Side-chain changes in a minibinder against a Maestro HEAT-repeat protein

The target was the Maestro/Maestro-like HEAT-repeats domain-containing protein from Euteleostomi.

Target sequence: MKIKPFLESENDDIRYASILLMGNLSKFGSGEPVFKDQIHNVLVSLLLHLVDPNPQVVKACKFAMRVCAPVVGSEQITAMFQNHLHEDKSLHYGEFINDLTKYLIQDFPGMLNFYHISVIQFFKSNWPEVRAAAAMFIGFLLGNLQQEHFSQLNMATVTKGLVLLLQDSDPVVRAKAAEAMGQFH

Starting binder sequence: MTKEEKEEFLERQLISQAKTSTYIIDKIESADDSEDGEEIRKDAKDELRDMAEYFDYVVDVLLE

Structure prediction before any mutation:
């Protein structure tokens, strides 16, 4: 499904509509074979927009992630999405991202190059909440990563991105970038 | 159509389809266990599949 550019629209209604449509179309398996090829790409956008400044977009992200979880192909990830992304629960986002990076390393170790490059694209997001979440994800990924997987990461790109975020206009983004830099050993 | 006009059209289609798919899901979830209810669910699921295929087709045609 060719919906990804709309997930990052500056228009709240377009972000909401694209995320809702994706969840609705996935709910009864109508797009499952085509969607499966793009699930990891879409998942990065949804994950980072769980902190979207628009609460309706957050609600749509929770819905879409619960519905799409089985397509990802990890029982642990499916369980965490379905247990923690209910509309009536507050989300402990830091713990959620930390656990997700552990499961991605465990269940999709060959995807770590993809995930870190994809998340770094969000260091330039229009929303400081999304930029901060991207830095947080990189920090947890680095902190949880075993030595054998470090070669999948472009550390020059990671370092360059985080250094730029240390100069971000938003103080939370700067704090999260500093925390991520602290995971370098 | 200009590139901007194509993008605006796709955005309007996106909003429209988000609303329509929500309505179709409401039909599926409200249908009873009768044979009429099963036909409603079957037709509505086919409608959702057609929407997904149409959106991808429109994106391919209009943005190329």
């Amino acid at each position: 499904m060719k919906i990804k550019p709309f997930l990052e629209s500056e228009n709240d209604d377009i972000r909401y509509a694209s995320i809702l449509l994706m969840g609705n179309l996935s709910k009864f398996g109508s797009g499952e074979p085509v969607f499966k090829d793009q699930i990891h790409n879409v998942l990065v956008s949804l994950l980072l927009h769980l902190v979207d400044p628009n609460p309706q977009v957050v609600k749509a992200c929770k819905f879409a992630m619960r519905v799409c979880a089985p397509v990802v192909g990890s029982e642990q990830i499916t369980a965490m999405f379905q247990n923690h992304l209910h509309e009536d629960k507050s989300l402990h986002y830091g713990e959620f991202i930390n656990d997700l990076t552990k499961y991605l390393i465990q269940d999709f170790p060959g995807m770590l190059n993809f995930y870190h490059i994809s998340v770094i694209q969000f260091f330039k997001s229009n929303w400081p909440e999304v930029r901060a979440a991207a830095a947080m994800f990189i920090g947890f990924l680095l902190g949880n990563l075993q030595q054998e997987h470090f070669s999948q990461l472009n550390m020059a790109t990671v370092t360059k991105g985080l250094v730029l975020l240390l100069q971000d206009s938003d103080p939370v983004v700067r704090a999260k970038a500093a925390e991520a830099m602290g995971q370098f050993h | 159509m200009t590139k901007e006009e194509k993008e605006e059209f796709l955005e309007r289609q996106l909003i429209s389809q988000a609303k329509t798919s929500t309505y179709i899901i409401d039909k599926i979830e409200s249908a009873d266990d009768s044979e009429d209810g099963e036909e409603i669910r079957k037709d509505a699921k086919d409608e959702l599949r057609d929407m997904a295929e149409y959106f991808d087709y429109v994106v391919d045609v209009l943005l190329e």

All structures and outcomes described here were computational predictions, assessed at the interface rather than measured.

The first round tried Q17N+S21T+E29N in the binder's first helix. Gln17 had touched target Leu21, Ser21 had hydrogen-bonded to target Asn24, and Glu29 had formed a salt bridge with target Lys27. The modelled interface deteriorated, and the binder could not be placed reliably. Losing the charge pair may have contributed.

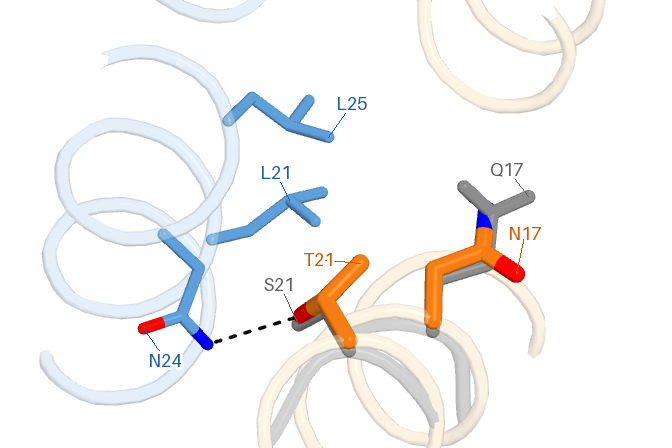
S21T and Q17N near target Leu21, Asn24 and Leu25, with old side chains gray, new ones orange and target residues blue. Each close-up shows one of several predicted models, with close polar atoms joined by dashes; the text follows the consensus of the predictions, so the two can differ.

In E11Q+V59F, the first-helix glutamate had rested against target Phe6 and Ile14, and the second-helix valine against target Lys2. The pair was computed to be unfavorable, leaving no dependable structure to explain why.

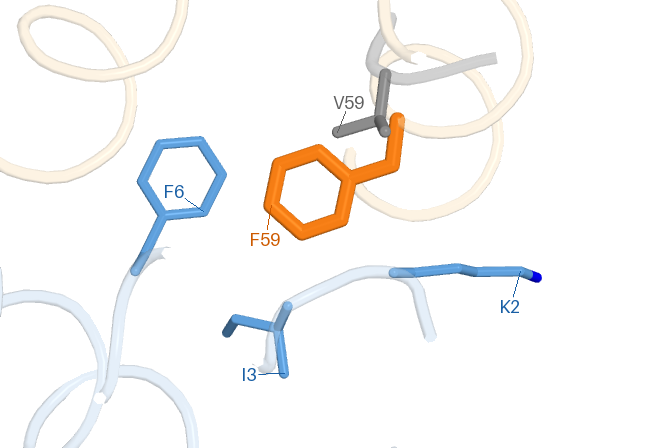
V59F near target Lys2, Ile3 and Phe6.

Next came I25Q+I28F+D60W. Both isoleucines had contacted target Phe28, Ile25 also reaching target Asn24 and Lys27, while Asp60 had paired with target Lys2. The design was far inferior by the score. Its placement was uncertain, perhaps because packing and a salt bridge were disturbed together.

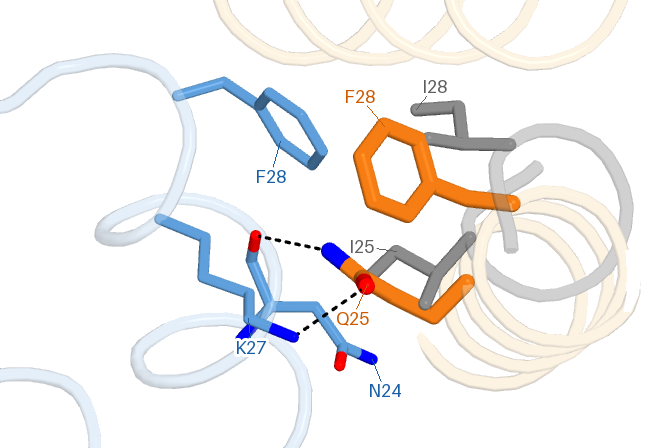
I25Q and I28F beside target Asn24, Lys27 and Phe28.

E11S+K45W+L48W altered Glu11 again, along with second-helix residues that had touched target Phe28 and Leu25, respectively. It was predicted to be harmful. No credible arrangement emerged, and the tryptophans may have been too bulky.

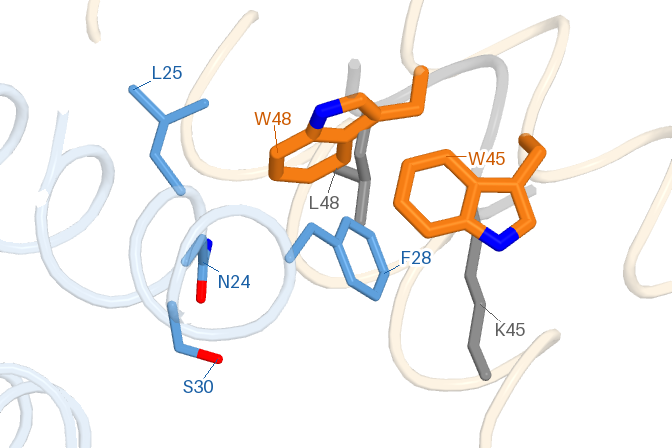
L48W and K45W near target Leu25, Phe28 and Ser30.

E29M+K45L+D56W replaced the partners of target Lys27 and Phe28, plus an aspartate that had touched target Met1 and hydrogen-bonded to the target's Lys2 backbone. The modelled interface deteriorated sharply. Without a trustworthy complex, the cause remained unresolved.

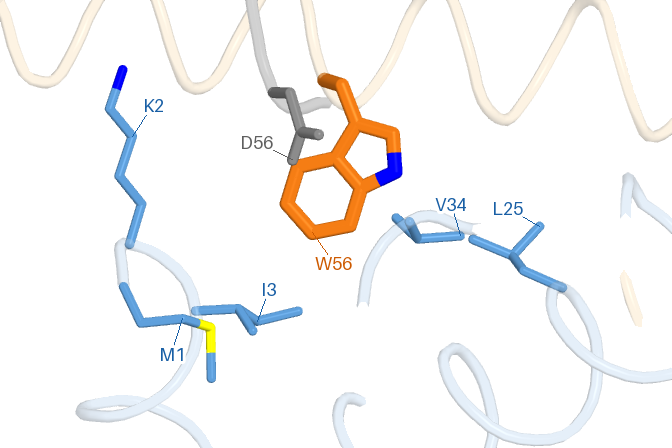
D56W near target Met1, Lys2 and Val34.

L14I+M51I was also made on the starting design, where Leu14 lay among target Ile3, Phe6, Ala17 and Ser18, and Met51 only grazed target Leu25. The modelled interface improved greatly, and this became the running best. Binder Ile14 kept those neighbours except Ile3, Ile51 settled against target Leu25, and Lys45 gained a backbone hydrogen bond with target Ser30. Compact, branched side chains probably suited this largely hydrophobic surface, although neither change was tested alone.

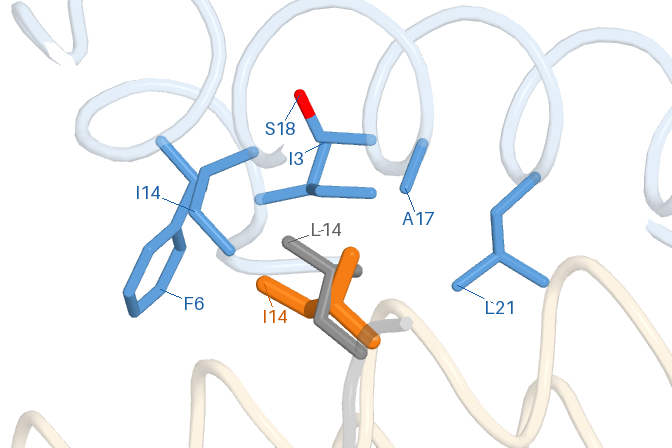
L14I among target Ile3, Phe6, Ala17 and Ser18.

On that background, A18M+L48A changed residues touching target Ala17 and Ser30, respectively. It was computed to be strongly unfavorable, and the binder's position became uncertain. Methionine may have crowded a close approach while alanine removed useful bulk.

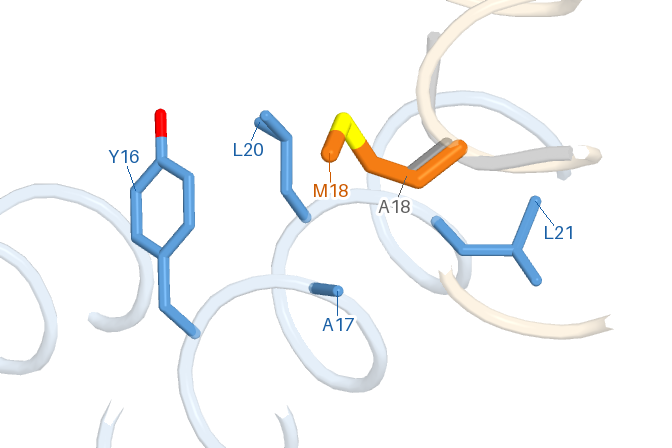
A18M near target Ala17, Leu20 and Leu21.

The following round introduced E7M+I25N+E53R. Glu7 had lacked a steady contact, Ile25 had leaned on target Asn24 and Lys27, and Glu53 had brushed target Val34. The result was superior by the score, and all three changes were carried forward. Met7 reached target Phe6, and Asn25 hydrogen-bonded to target Asn24, including its backbone, while touching target Phe28. Arg53 found no lasting partner, so the added nonpolar cover and the amide's hydrogen bonds seemed the likelier contributors.

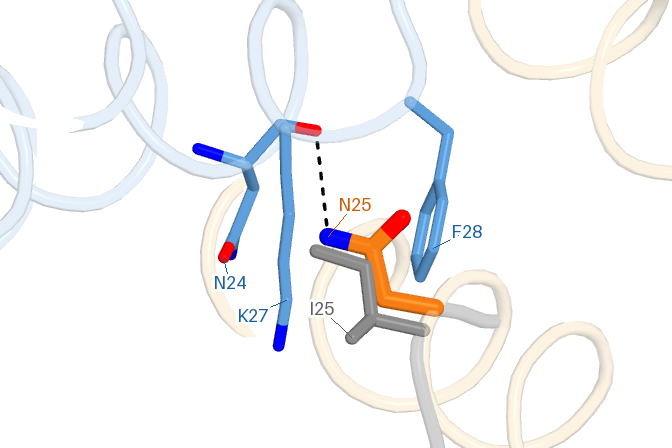
I25N beside target Asn24, Lys27 and Phe28.

E11M+V59E revisited the glutamate against target Phe6 and Ile14 and the valine against target Lys2. The pair was predicted to be harmful. Met11 kept the same neighbours, and Glu59 hydrogen-bonded to the target's Lys2 backbone. However, binder Asp56 lost its bond to that backbone, and Phe55 shifted from target Ile3 and Phe6 to Leu21, losses that possibly outweighed the gains.

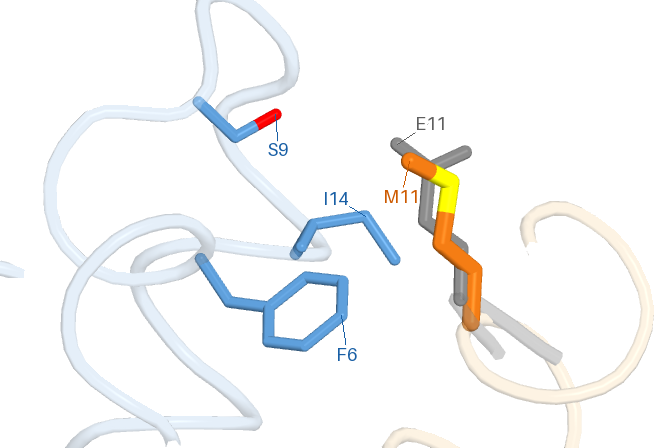
E11M near target Phe6, Ser9 and Ile14.

In I14A+I51L, the first isoleucine had contacted target Ile3, Phe6, Ala17 and Ser18, and the second target Leu25. The modelled interface deteriorated markedly. Ala14 scarcely reached target Ala17 and Ser18, and Leu51 only skimmed target Leu21, suggesting that packing here depended on side-chain size and shape.

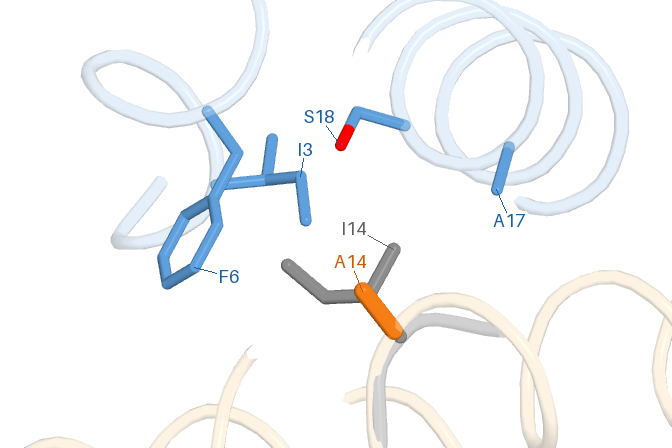
I14A among target Ile3, Phe6, Ala17 and Ser18.

L48A+V59A shortened a leucine lying against target Leu25 and Ser30 and the valine beside target Lys2. This was much inferior by the score. Ala48 met target Phe28 instead, and Ala59 kept its partner, but binder Ala18 and Asn25 lost backbone-mediated hydrogen bonds with target Asn24. Removing bulk may have let the binder shift.

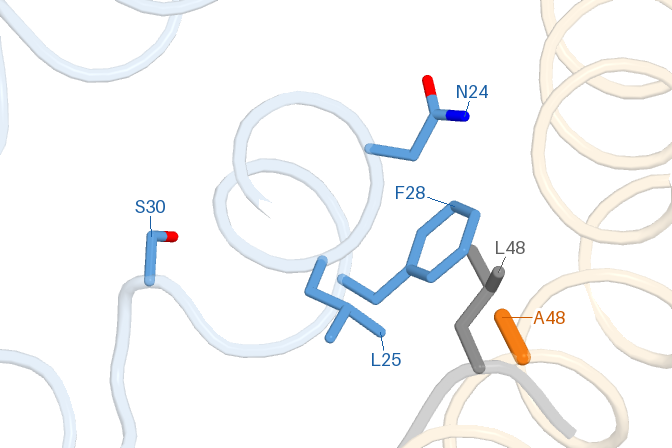
L48A near target Leu25, Phe28 and Ser30.

Before E39R+D56Y, Glu39 had made no steady contact and Asp56 had hydrogen-bonded to the target's Lys2 backbone. The pair was predicted to be helpful and joined the running best. Tyr56 lay against target Val34 and Phe35, while Asp60 exchanged its salt bridge with target Lys2 for a backbone hydrogen bond. As Arg39 remained unengaged, the ring's reach into a hydrophobic patch was the plausible cause. Tryptophan had appeared here in an unfavorable combination, so aromatic character alone was no guarantee.

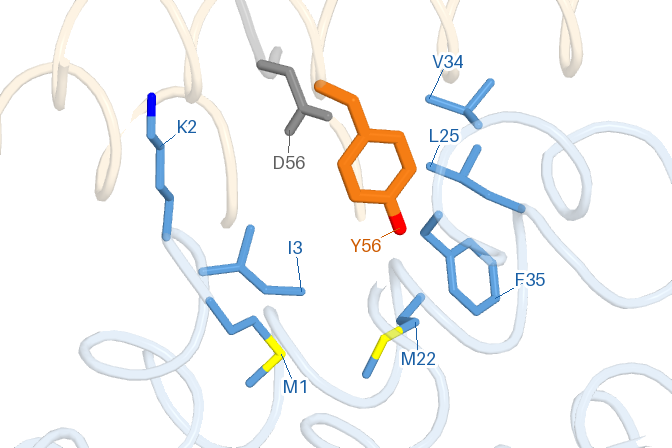
D56Y near target Lys2, Val34 and Phe35.

E11Y+K45S+A52W followed. Glu11 had touched target Phe6 and Ile14, Lys45 target Phe28 and Ser30, and Ala52 target Leu25. The combination was computed to be highly unfavorable. Tyr11 retained its neighbours, and Trp52 spread across target Leu25, Phe28, Val34 and Phe35 and hydrogen-bonded to target Gln38. Yet Ser45 hardly reached the target, and Tyr56 lost target Phe35. The tryptophan may have gained its contacts at the expense of existing ones.

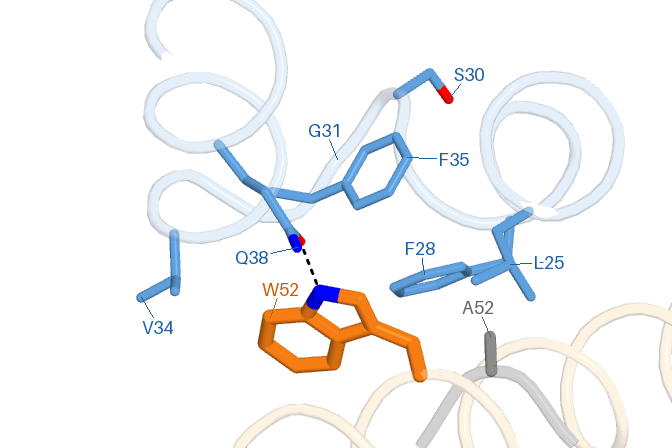
A52W among target Leu25, Phe28, Val34, Phe35 and Gln38.

A18V+K45E replaced the alanine facing target Ala17 and the lysine engaging target Phe28 and Ser30. By the score, it was inferior. Val18 met target Leu20 and Leu21, Glu45 kept only target Phe28, and Asn25 lost both that ring and a hydrogen bond to target Asn24. As with methionine, extra bulk at binder position 18 may have disturbed the fit, though the charge reversal could also have mattered.

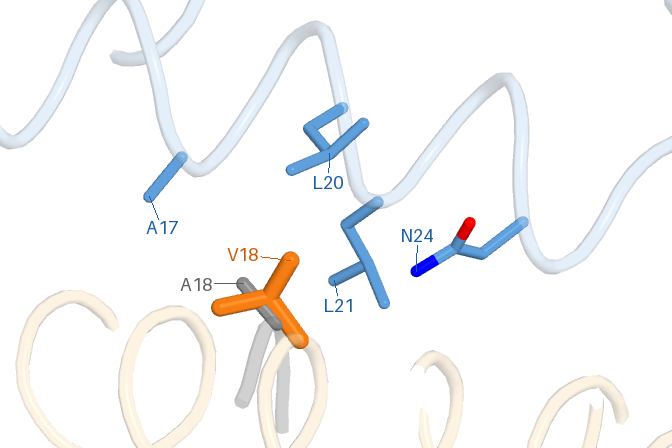
A18V near target Ala17, Leu20, Leu21 and Asn24.

E11K+L48I changed the glutamate against target Phe6 and Ile14 and a leucine that now only brushed target Asn24, Leu25 and Ser30. It was predicted to be harmless but offered no clear gain, so it was not kept. Lys11 preserved the packing, suggesting that negative charge was unnecessary there. Ile48 sat closer to target Leu25 and Ser30, and Asp60 regained its salt bridge; the contacts did not explain why no benefit followed.

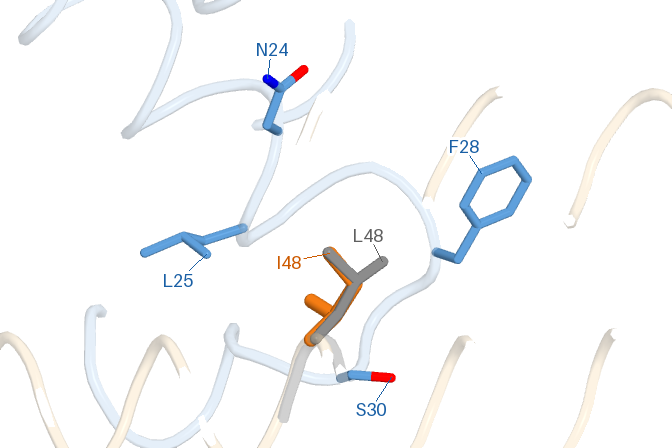
L48I near target Asn24, Leu25 and Ser30.

The overall best carried E7M+L14I+I25N+E39R+M51I+E53R+D56Y. Its interface was confidently predicted and far superior to the start by the score.

Final binder sequence: MTKEEKMEFLERQIISQAKTSTYINDKIESADDSEDGERIRKDAKDELRDIARYFYYVVDVLLE

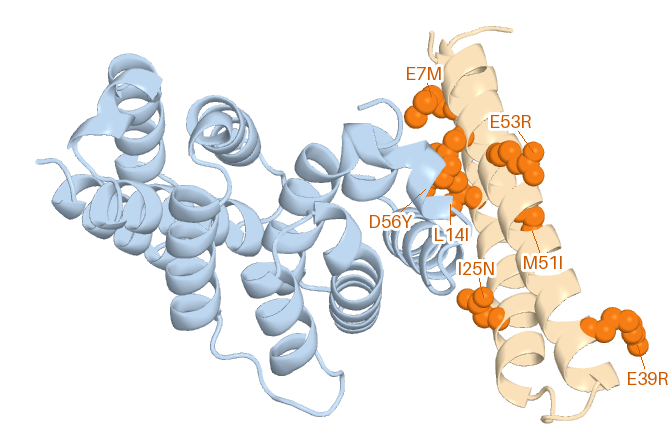
The final complex, with the target pale blue, the binder pale orange and side chains differing from the start as orange spheres.

Taken together, the predictions favored hydrophobic packing around a polar contact at target Asn24. On the binder's first helix, this meant methionine at 7 and isoleucine at 14 against target Phe6, a small alanine at 18, and Ser21, Thr22 and Asn25 hydrogen-bonding to target Asn24, with Glu29 paired to target Lys27. On the second, it meant Lys45 beside target Phe28 and Ser30, Ile51 and Ala52 against target Leu25, Phe55 against target Ile3 and Leu21, and Tyr56 reaching target Val34 and Phe35. The predictions disfavored designs that enlarged binder positions 18 or 52, cut 14, 48 or 59 back to alanine, or replaced Glu29 or Lys45. Because every round combined changes, each single-position preference remained an inference.